User: The target is a zinc finger CGNR domain-containing protein from Streptomyces: MSKTAVISEAEELMAFLNTWLIPNDTRQPTETLPDLATDRDRWDKTFARVPAPVTPAEREELLGLRDELRADVEERGWGRLDTWLQRSPLRARVQEGHLVHRGADTPTGEVLKLAVELVAQGRWTRVRACPDCRWVFYDQSRNNSRVWCSMYAGETGRACGSIAKVKEMRSRSAG

The starting design is an 81-residue minibinder: SNLSPAERAELIRRRYDFILNFIKEQMEFYHAARAAGSELADSYNLAVEESYERGRLYLQMTGADDLLADLEREKRRLRAQ

A model of the two together, with the target as the first chain:
Amino acid sequence: MSKTAVISEAEELMAFLNTWLIPNDTRQPTETLPDLATDRDRWDKTFARVPAPVTPAEREELLGLRDELRADVEERGWGRLDTWLQRSPLRARVQEGHLVHRGADTPTGEVLKLAVELVAQGRWTRVRACPDCRWVFYDQSRNNSRVWCSMYAGETGRACGSIAKVKEMRSRSAG
Amino acid sequence: SNLSPAERAELIRRRYDFILNFIKEQMEFYHAARAAGSELADSYNLAVEESYERGRLYLQMTGADDLLADLEREKRRLRAQ
Repeated sequence: MSKTAVISEAEELMAFLNTWLIPNDTRQPTETLPDLATDRDRWDKTFARVPAPVTPAEREELLGLRDELRADVEERGWGRLDTWLQRSPLRARVQEGHLVHRGADTPTGEVLKLAVELVAQGRWTRVRACPDCRWVFYDQSRNNSRVWCSMYAGETGRACGSIAKVKEMRSRSAG
Repeated sequence: SNLSPAERAELIRRRYDFILNFIKEQMEFYHAARAAGSELADSYNLAVEESYERGRLYLQMTGADDLLADLEREKRRLRAQ
């Protein structure tokens, strides 16, 4: 099978983490992974490296992995990723002069490889979750200093990175 | 989800409308800032691109192919101004 569209490790990992999301207009969480997993054509358009889960067990494992990796990204940590790697270790190999990682031939294994490749490149902490809407984005800033997604400079009384977020932070500091 | 197919389609449509309206607004701010030589033009352009990618991914994952095609066409139209 040809994967003619080049999707970076960061882009694919973010797509995986964003299979759960909070639309800004409704503020009600949306779970898309189970339905997406039953649509092979749509899965393959979304994910270049991660194969569609074949069994309910694989799907449930991916849901758990996604939730735990989201928690790590939101906390700017890596403890849950490391726990998953202890259970499903990767091997470093060199093929044609390039470092490659090998692991379980499963959807979970491919997600773990994406994550480890970002860590190896020093790019893990650039994958961020917006504190307001929890959208997972890539911080392109020079100093790795971006906190909020860019979605809202809107007028609805609440926006990502708005005065409301500053007020909440001040309340916690004053307590 | 416990939504009926019609309720799900309406929710997806509402979310699309919100994202597209945001993109249109940021494009207007971008063009105005660029014409004025304002440093804010880069910020508005970033907001356009990130909102487009967010909308694209959402519509792709939820299977809203007609809305995805509309989003892509609208972005091309707005960029051609």

Where do they meet?

Advisor: The binder's first helix lies against target loops around Pro23, Asp25 and Met151. Its second reaches the target's Trp135 and Arg146 and a helical patch around Ala15 and Thr19, while its third pairs with Arg42. All structures and binding changes here are computational predictions, not observations.

User: Assess whether K24R, M61F and D70E together are likely to gain or lose affinity.

Advisor: Likely to gain, so this becomes the reference, the best design so far. On the binder's second helix, Met61 touches target Asn18 and Thr19; Phe61 also reaches Ala15, Thr32, Leu36 and Thr46. Positions 24 and 70 make no steady contact before or after. The ring plausibly fills the patch better, but the pose also shifts, and the round doesn't isolate it.

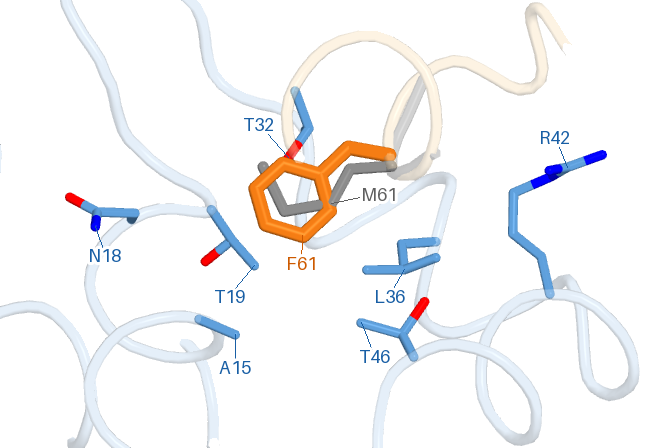
M61F (old side chain gray, new orange) among target residues in blue, including Ala15, Asn18, Thr19 and Leu36. Dashes in these pictures mark polar contacts in a single prediction; the text goes by what most predictions agree on, which may be fewer bonds.

User: What's the binding verdict on R15E?

Advisor: Favorable: stronger predicted binding, and a new reference. In the binder's first helix, Arg15 touches target Pro23, forms a salt bridge with Asp25 and hydrogen bonds to Thr26 and Thr30. Glu15 keeps only Pro23 of these, but rests against Asn24 and hydrogen bonds to the backbone of Asn24 and Asp25. A carboxylate accepting bonds from backbone amides seems to suit this loop better.

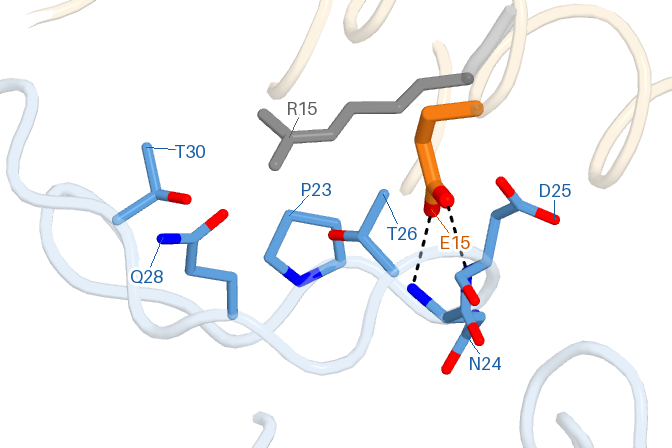
R15E beside target Pro23, Asn24, Asp25 and Thr26.

User: Tell me whether F22L with R54Y gains or loses affinity.

Advisor: It is predicted to lose a great deal. In the reference, the binder's Phe22 covers target Ser150, Met151 and Tyr152, while Arg54 lies against Trp135 and Met151 and hydrogen bonds to Asn24 and the Ile22 backbone. The variant has no reliable placement, so its contacts are unknown. Disturbing both neighbors of Met151 may be too much.

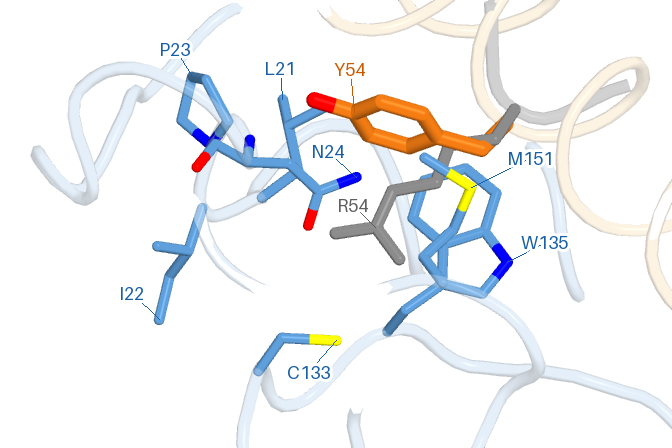
R54Y laid onto the earlier pose, near target Ile22, Asn24, Trp135 and Met151.

User: I'm deciding whether to order L11M with Y44L. Should it bind better or worse than the reference?

Advisor: Far worse, by prediction. The binder's Leu11 only grazes target Thr26, where Met11 settles against it. Tyr44 has no steady partner, while Leu44 meets target Ile163 and Val166. Elsewhere, the binder gains contacts with Ile163 and Lys167 but loses some with Asp25, Met151 and Tyr152. Those losses may matter, though the contacts don't clearly explain so large a drop.

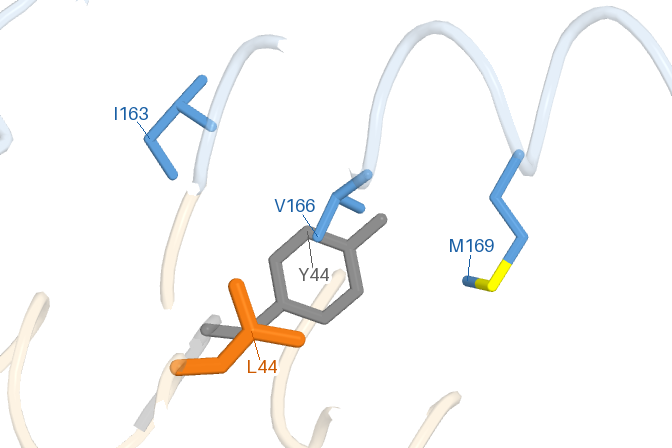
Y44L near target Ile163, Val166 and Met169.

User: Is E15Y with F61Y likely to gain or lose affinity?

Advisor: Likely to lose. The binder's Tyr15 touches target Pro23 but lacks Glu15's backbone bonds. Tyr61 keeps most of Phe61's packing and hydrogen bonds to the target's Ala15 backbone, while the binder's Asp65 loses its salt bridge with Arg42. The lost loop bonds or the cost of burying a hydroxyl could be responsible.

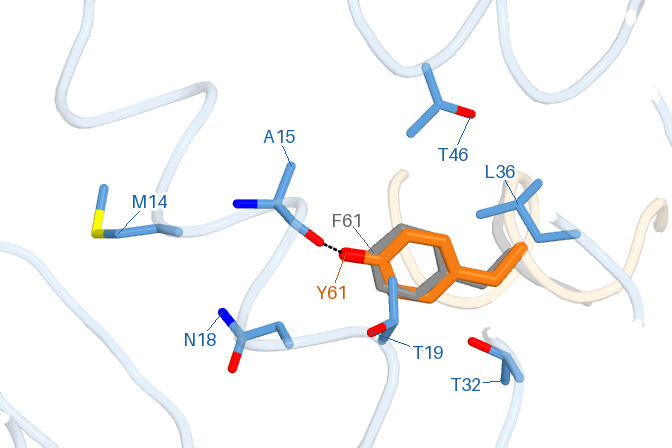
F61Y among target Ala15, Asn18, Thr19, Leu36 and Thr46.

User: What's the verdict on L11F, E15G and F29Y?

Advisor: Unfavorable: much weaker predicted binding. The binder's Phe11 makes firmer contact with target Thr26 than Leu11 does, and position 29 stays unengaged. Gly15 only brushes target Asp25, without Glu15's bonds. Glycine also tends to destabilize helices, making it a reasonable suspect.

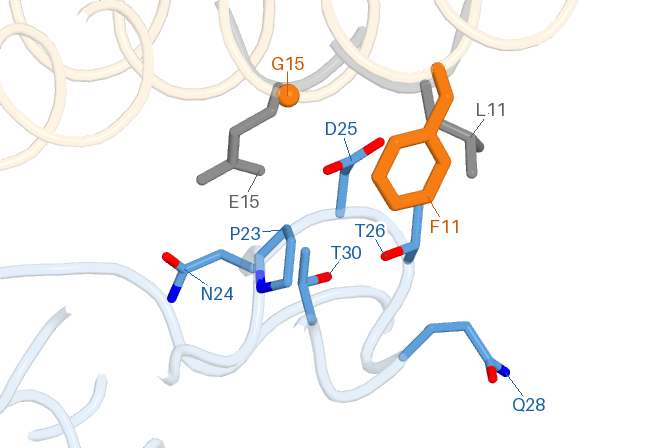
E15G and L11F beside target Pro23, Asn24, Asp25 and Thr26.

User: Does E15P with E28F gain or lose affinity?

Advisor: It loses heavily in the prediction. Binder position 28 has no steady contact either way. Pro15 touches target Pro23, but its side chain cannot make Glu15's hydrogen bonds, and it may distort the first helix.

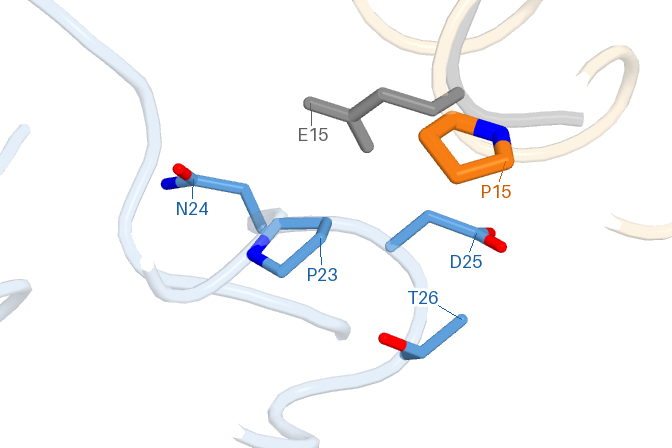
E15P beside target Pro23, Asn24, Asp25 and Thr26.

User: Would an order of E15D, F22W and E25P bind better or worse?

Advisor: Neither; predicted binding is about the same, and the reference stays. The binder's Asp15 bonds to the backbone of target Asp25 and Thr26, despite sitting near Asp25's like charge. Trp22 keeps Phe22's contacts with target Met151 and Tyr152, trading Ser150 for Ala153. Pro25 drops Glu25's bond to Tyr152. A shorter carboxylate appears able to hold the loop, although gains and losses could be canceling.

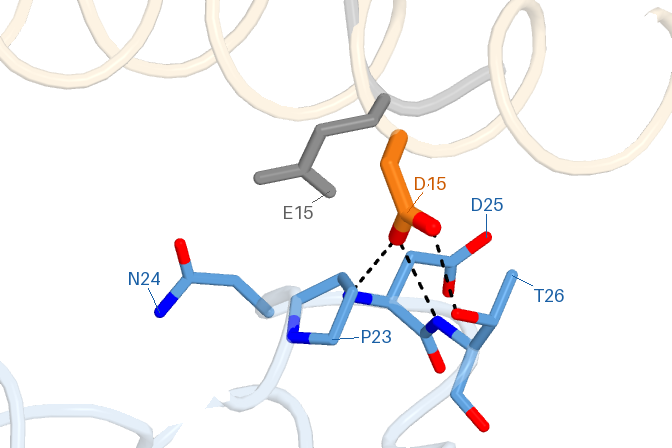
E15D beside target Pro23, Asn24, Asp25 and Thr26.

User: Assess the likely effect of L57Q on affinity.

Advisor: Likely a large loss. The binder's Leu57, on the second helix, nestles against target Ala15 and Trp135, and with Gln57 no dependable pose emerges. This single change suggests that a polar amide is a poor match for those nonpolar surfaces.

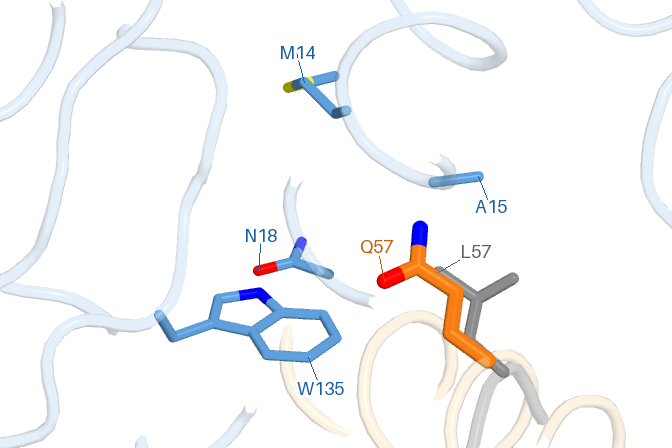
L57Q laid onto the earlier pose, near target Met14, Ala15, Asn18 and Trp135.

User: What's the binding verdict on H31L with E53Q?

Advisor: Favorable: predicted binding strengthens, and both changes enter the reference. Neither binder position, on the first and second helices respectively, touches the target steadily before or after. Elsewhere, Phe61 picks up target Leu21, while a few contacts disappear, including Arg54's bond to target Asn24. The contacts don't explain the gain.

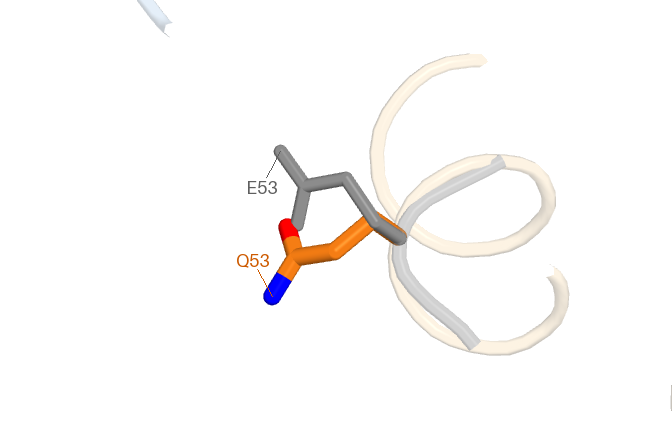
E53Q, with no target residue close enough to be drawn.

User: Tell me whether F22R gains or loses affinity.

Advisor: Neither; predicted affinity is about unchanged, so Phe22 stays. Arg22 keeps target Met151 but lets go of Ser150 and Tyr152, while the binder's Gln26 gains a bond to the Ser150 backbone. Arginine's long hydrocarbon stem may stand in for part of the ring.

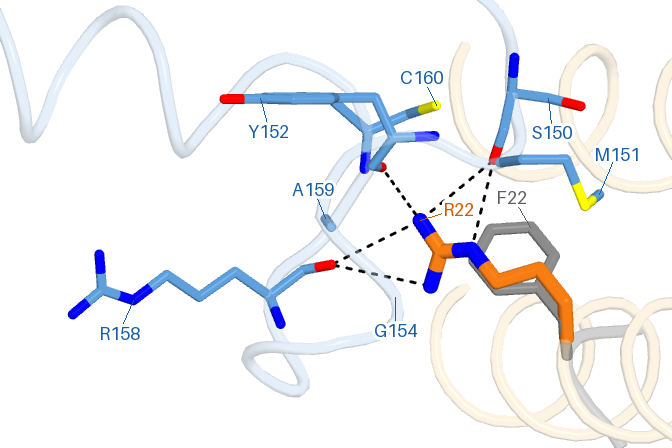
F22R near target Ser150, Met151 and Tyr152.

User: I'm considering ordering E15T, E25D and E50Y together. Better or worse than the reference?

Advisor: Far worse; predicted binding drops and the pose shifts. The binder's Thr15 replaces Glu15's network with a bond to target Asp25, and Asp25 on the binder loses Glu25's faint touch on target Tyr152. Tyr50 bonds to the target's Tyr138 backbone, giving up Glu50's salt bridge with Arg146 and bond to Ser150. Removing the carboxylates at 15 and 50 probably loosens both anchors.

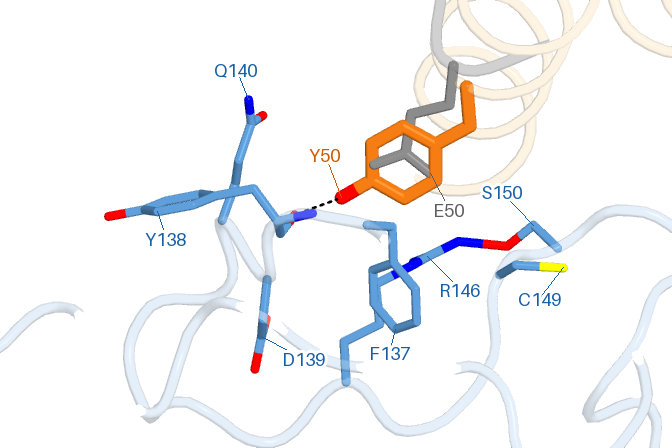
E50Y near target Tyr138, Arg146 and Ser150.

User: Are E50M, L57V and F61Q together likely to gain or lose affinity?

Advisor: Likely to lose badly, with no trustworthy pose. All three sit on the binder's second helix. Met50 lacks the charge that pairs Glu50 with target Arg146, Val57 has less reach than Leu57 toward Ala15 and Trp135, and Gln61 replaces Phe61's well-packed ring with an amide. Any of them could contribute.

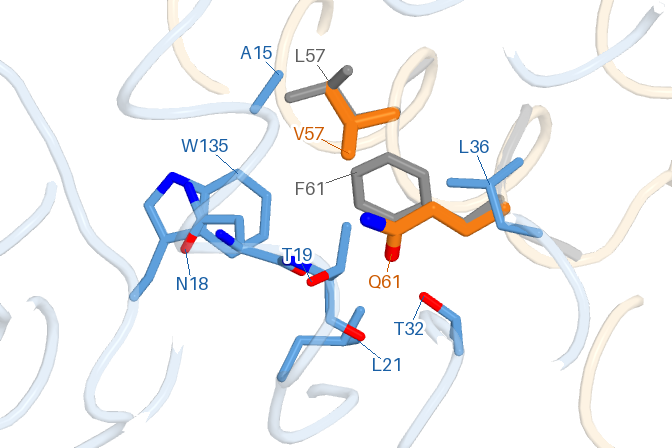
F61Q and L57V laid onto the earlier pose, near target Ala15, Thr19, Leu36 and Trp135.

User: And the verdict on D17E with F29G?

Advisor: Indifferent: no real predicted change, and neither is kept. Both positions on the binder's first helix lack steady target contact before and after, which may be why even removing a ring is tolerated.

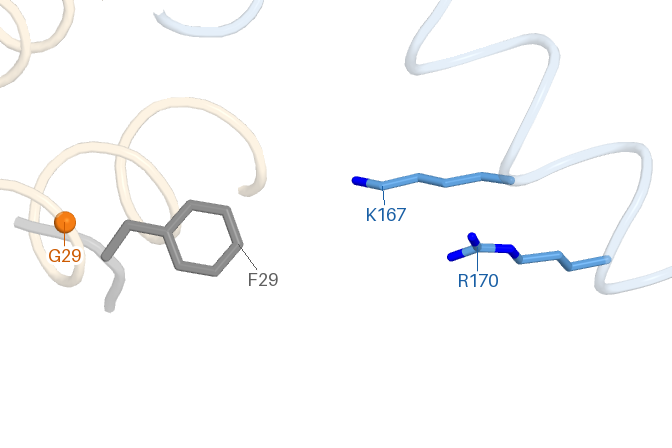
F29G with target Lys167 and Arg170.

User: Does F18Y with F61E gain or lose affinity?

Advisor: It is expected to lose sharply, and cannot be placed with confidence. In the reference, the binder's Phe18 lies against target Asn24 and Met151, and Phe61 fills the patch around Ala15 and Leu36. Burying a charge there with Glu61 would be costly, though Tyr18's hydroxyl may also interfere.

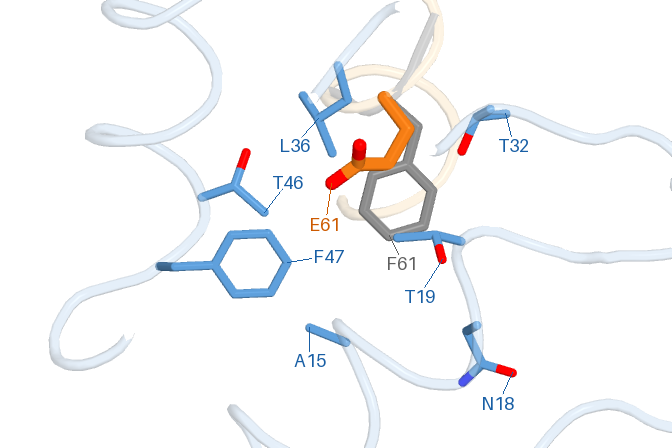
F61E laid onto the earlier pose, among target Ala15, Thr19, Leu36 and Phe47.

User: If I order R54E, should it bind better or worse?

Advisor: Worse; predicted binding drops. The binder's Glu54 keeps target Trp135 and gains a bond to Asn24, but loses Arg54's contact with Met151 and its bond to the Ile22 backbone. Glutamate is shorter and cannot donate to a backbone carbonyl, which probably accounts for the decline.

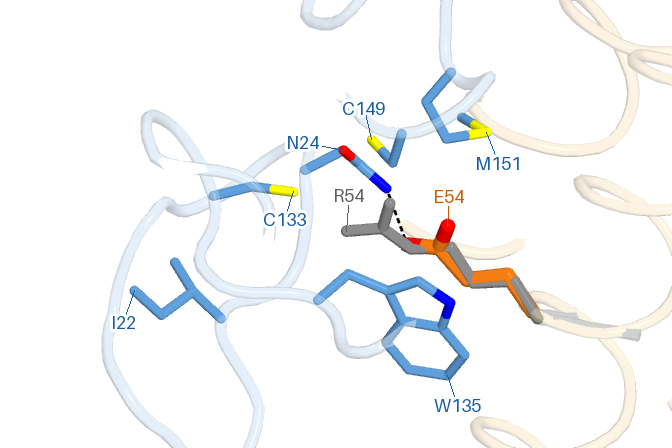
R54E near target Ile22, Asn24, Trp135 and Met151.

User: Which design comes out best overall?

Advisor: The one carrying R15E, K24R, H31L, E53Q, M61F and D70E. It has a confidently modelled interface and is predicted to bind far better than the start: SNLSPAERAELIRREYDFILNFIREQMEFYLAARAAGSELADSYNLAVEESYQRGRLYLQFTGADDLLAELEREKRRLRAQ

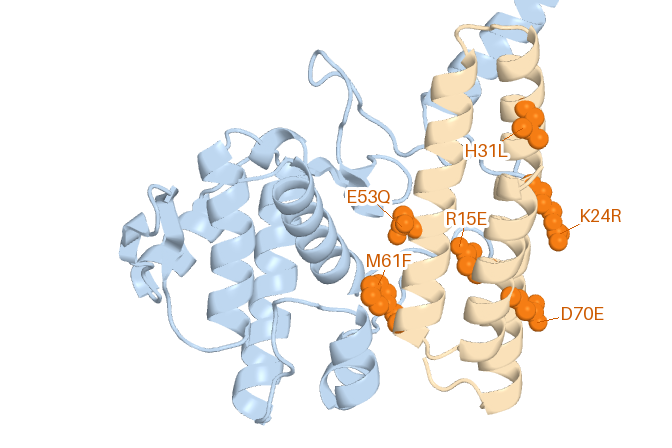
The final complex, with the target pale blue, the binder pale orange and side chains that differ from the start as orange spheres.

User: What does this target want from a binder?

Advisor: The predictions favor a nonpolar core on the binder's second helix: Leu57 against target Ala15 and Trp135, Phe61 in the neighboring patch, and Tyr58 on Leu21. They also favor a carboxylate at binder position 15, bonding to the target's loop backbone around Asp25, and a long hydrogen-bond donor, Arg54, spanning Trp135, Met151 and the Ile22 backbone.

The binder's Phe18 and Phe22 cover target Met151, with tryptophan or arginine apparently tolerated at 22. Salt bridges join binder Arg14, Glu50 and Asp65 to target Asp25, Arg146 and Arg42 respectively, though none is tested alone.

The predictions argue against glutamine at 57 and glutamate at 54. With less certainty, since these changes come in combinations, they disfavor polar groups at 61 and losing the carboxylate at 15 or 50. Extra contacts at the edge of the site are no guarantee of stronger predicted binding.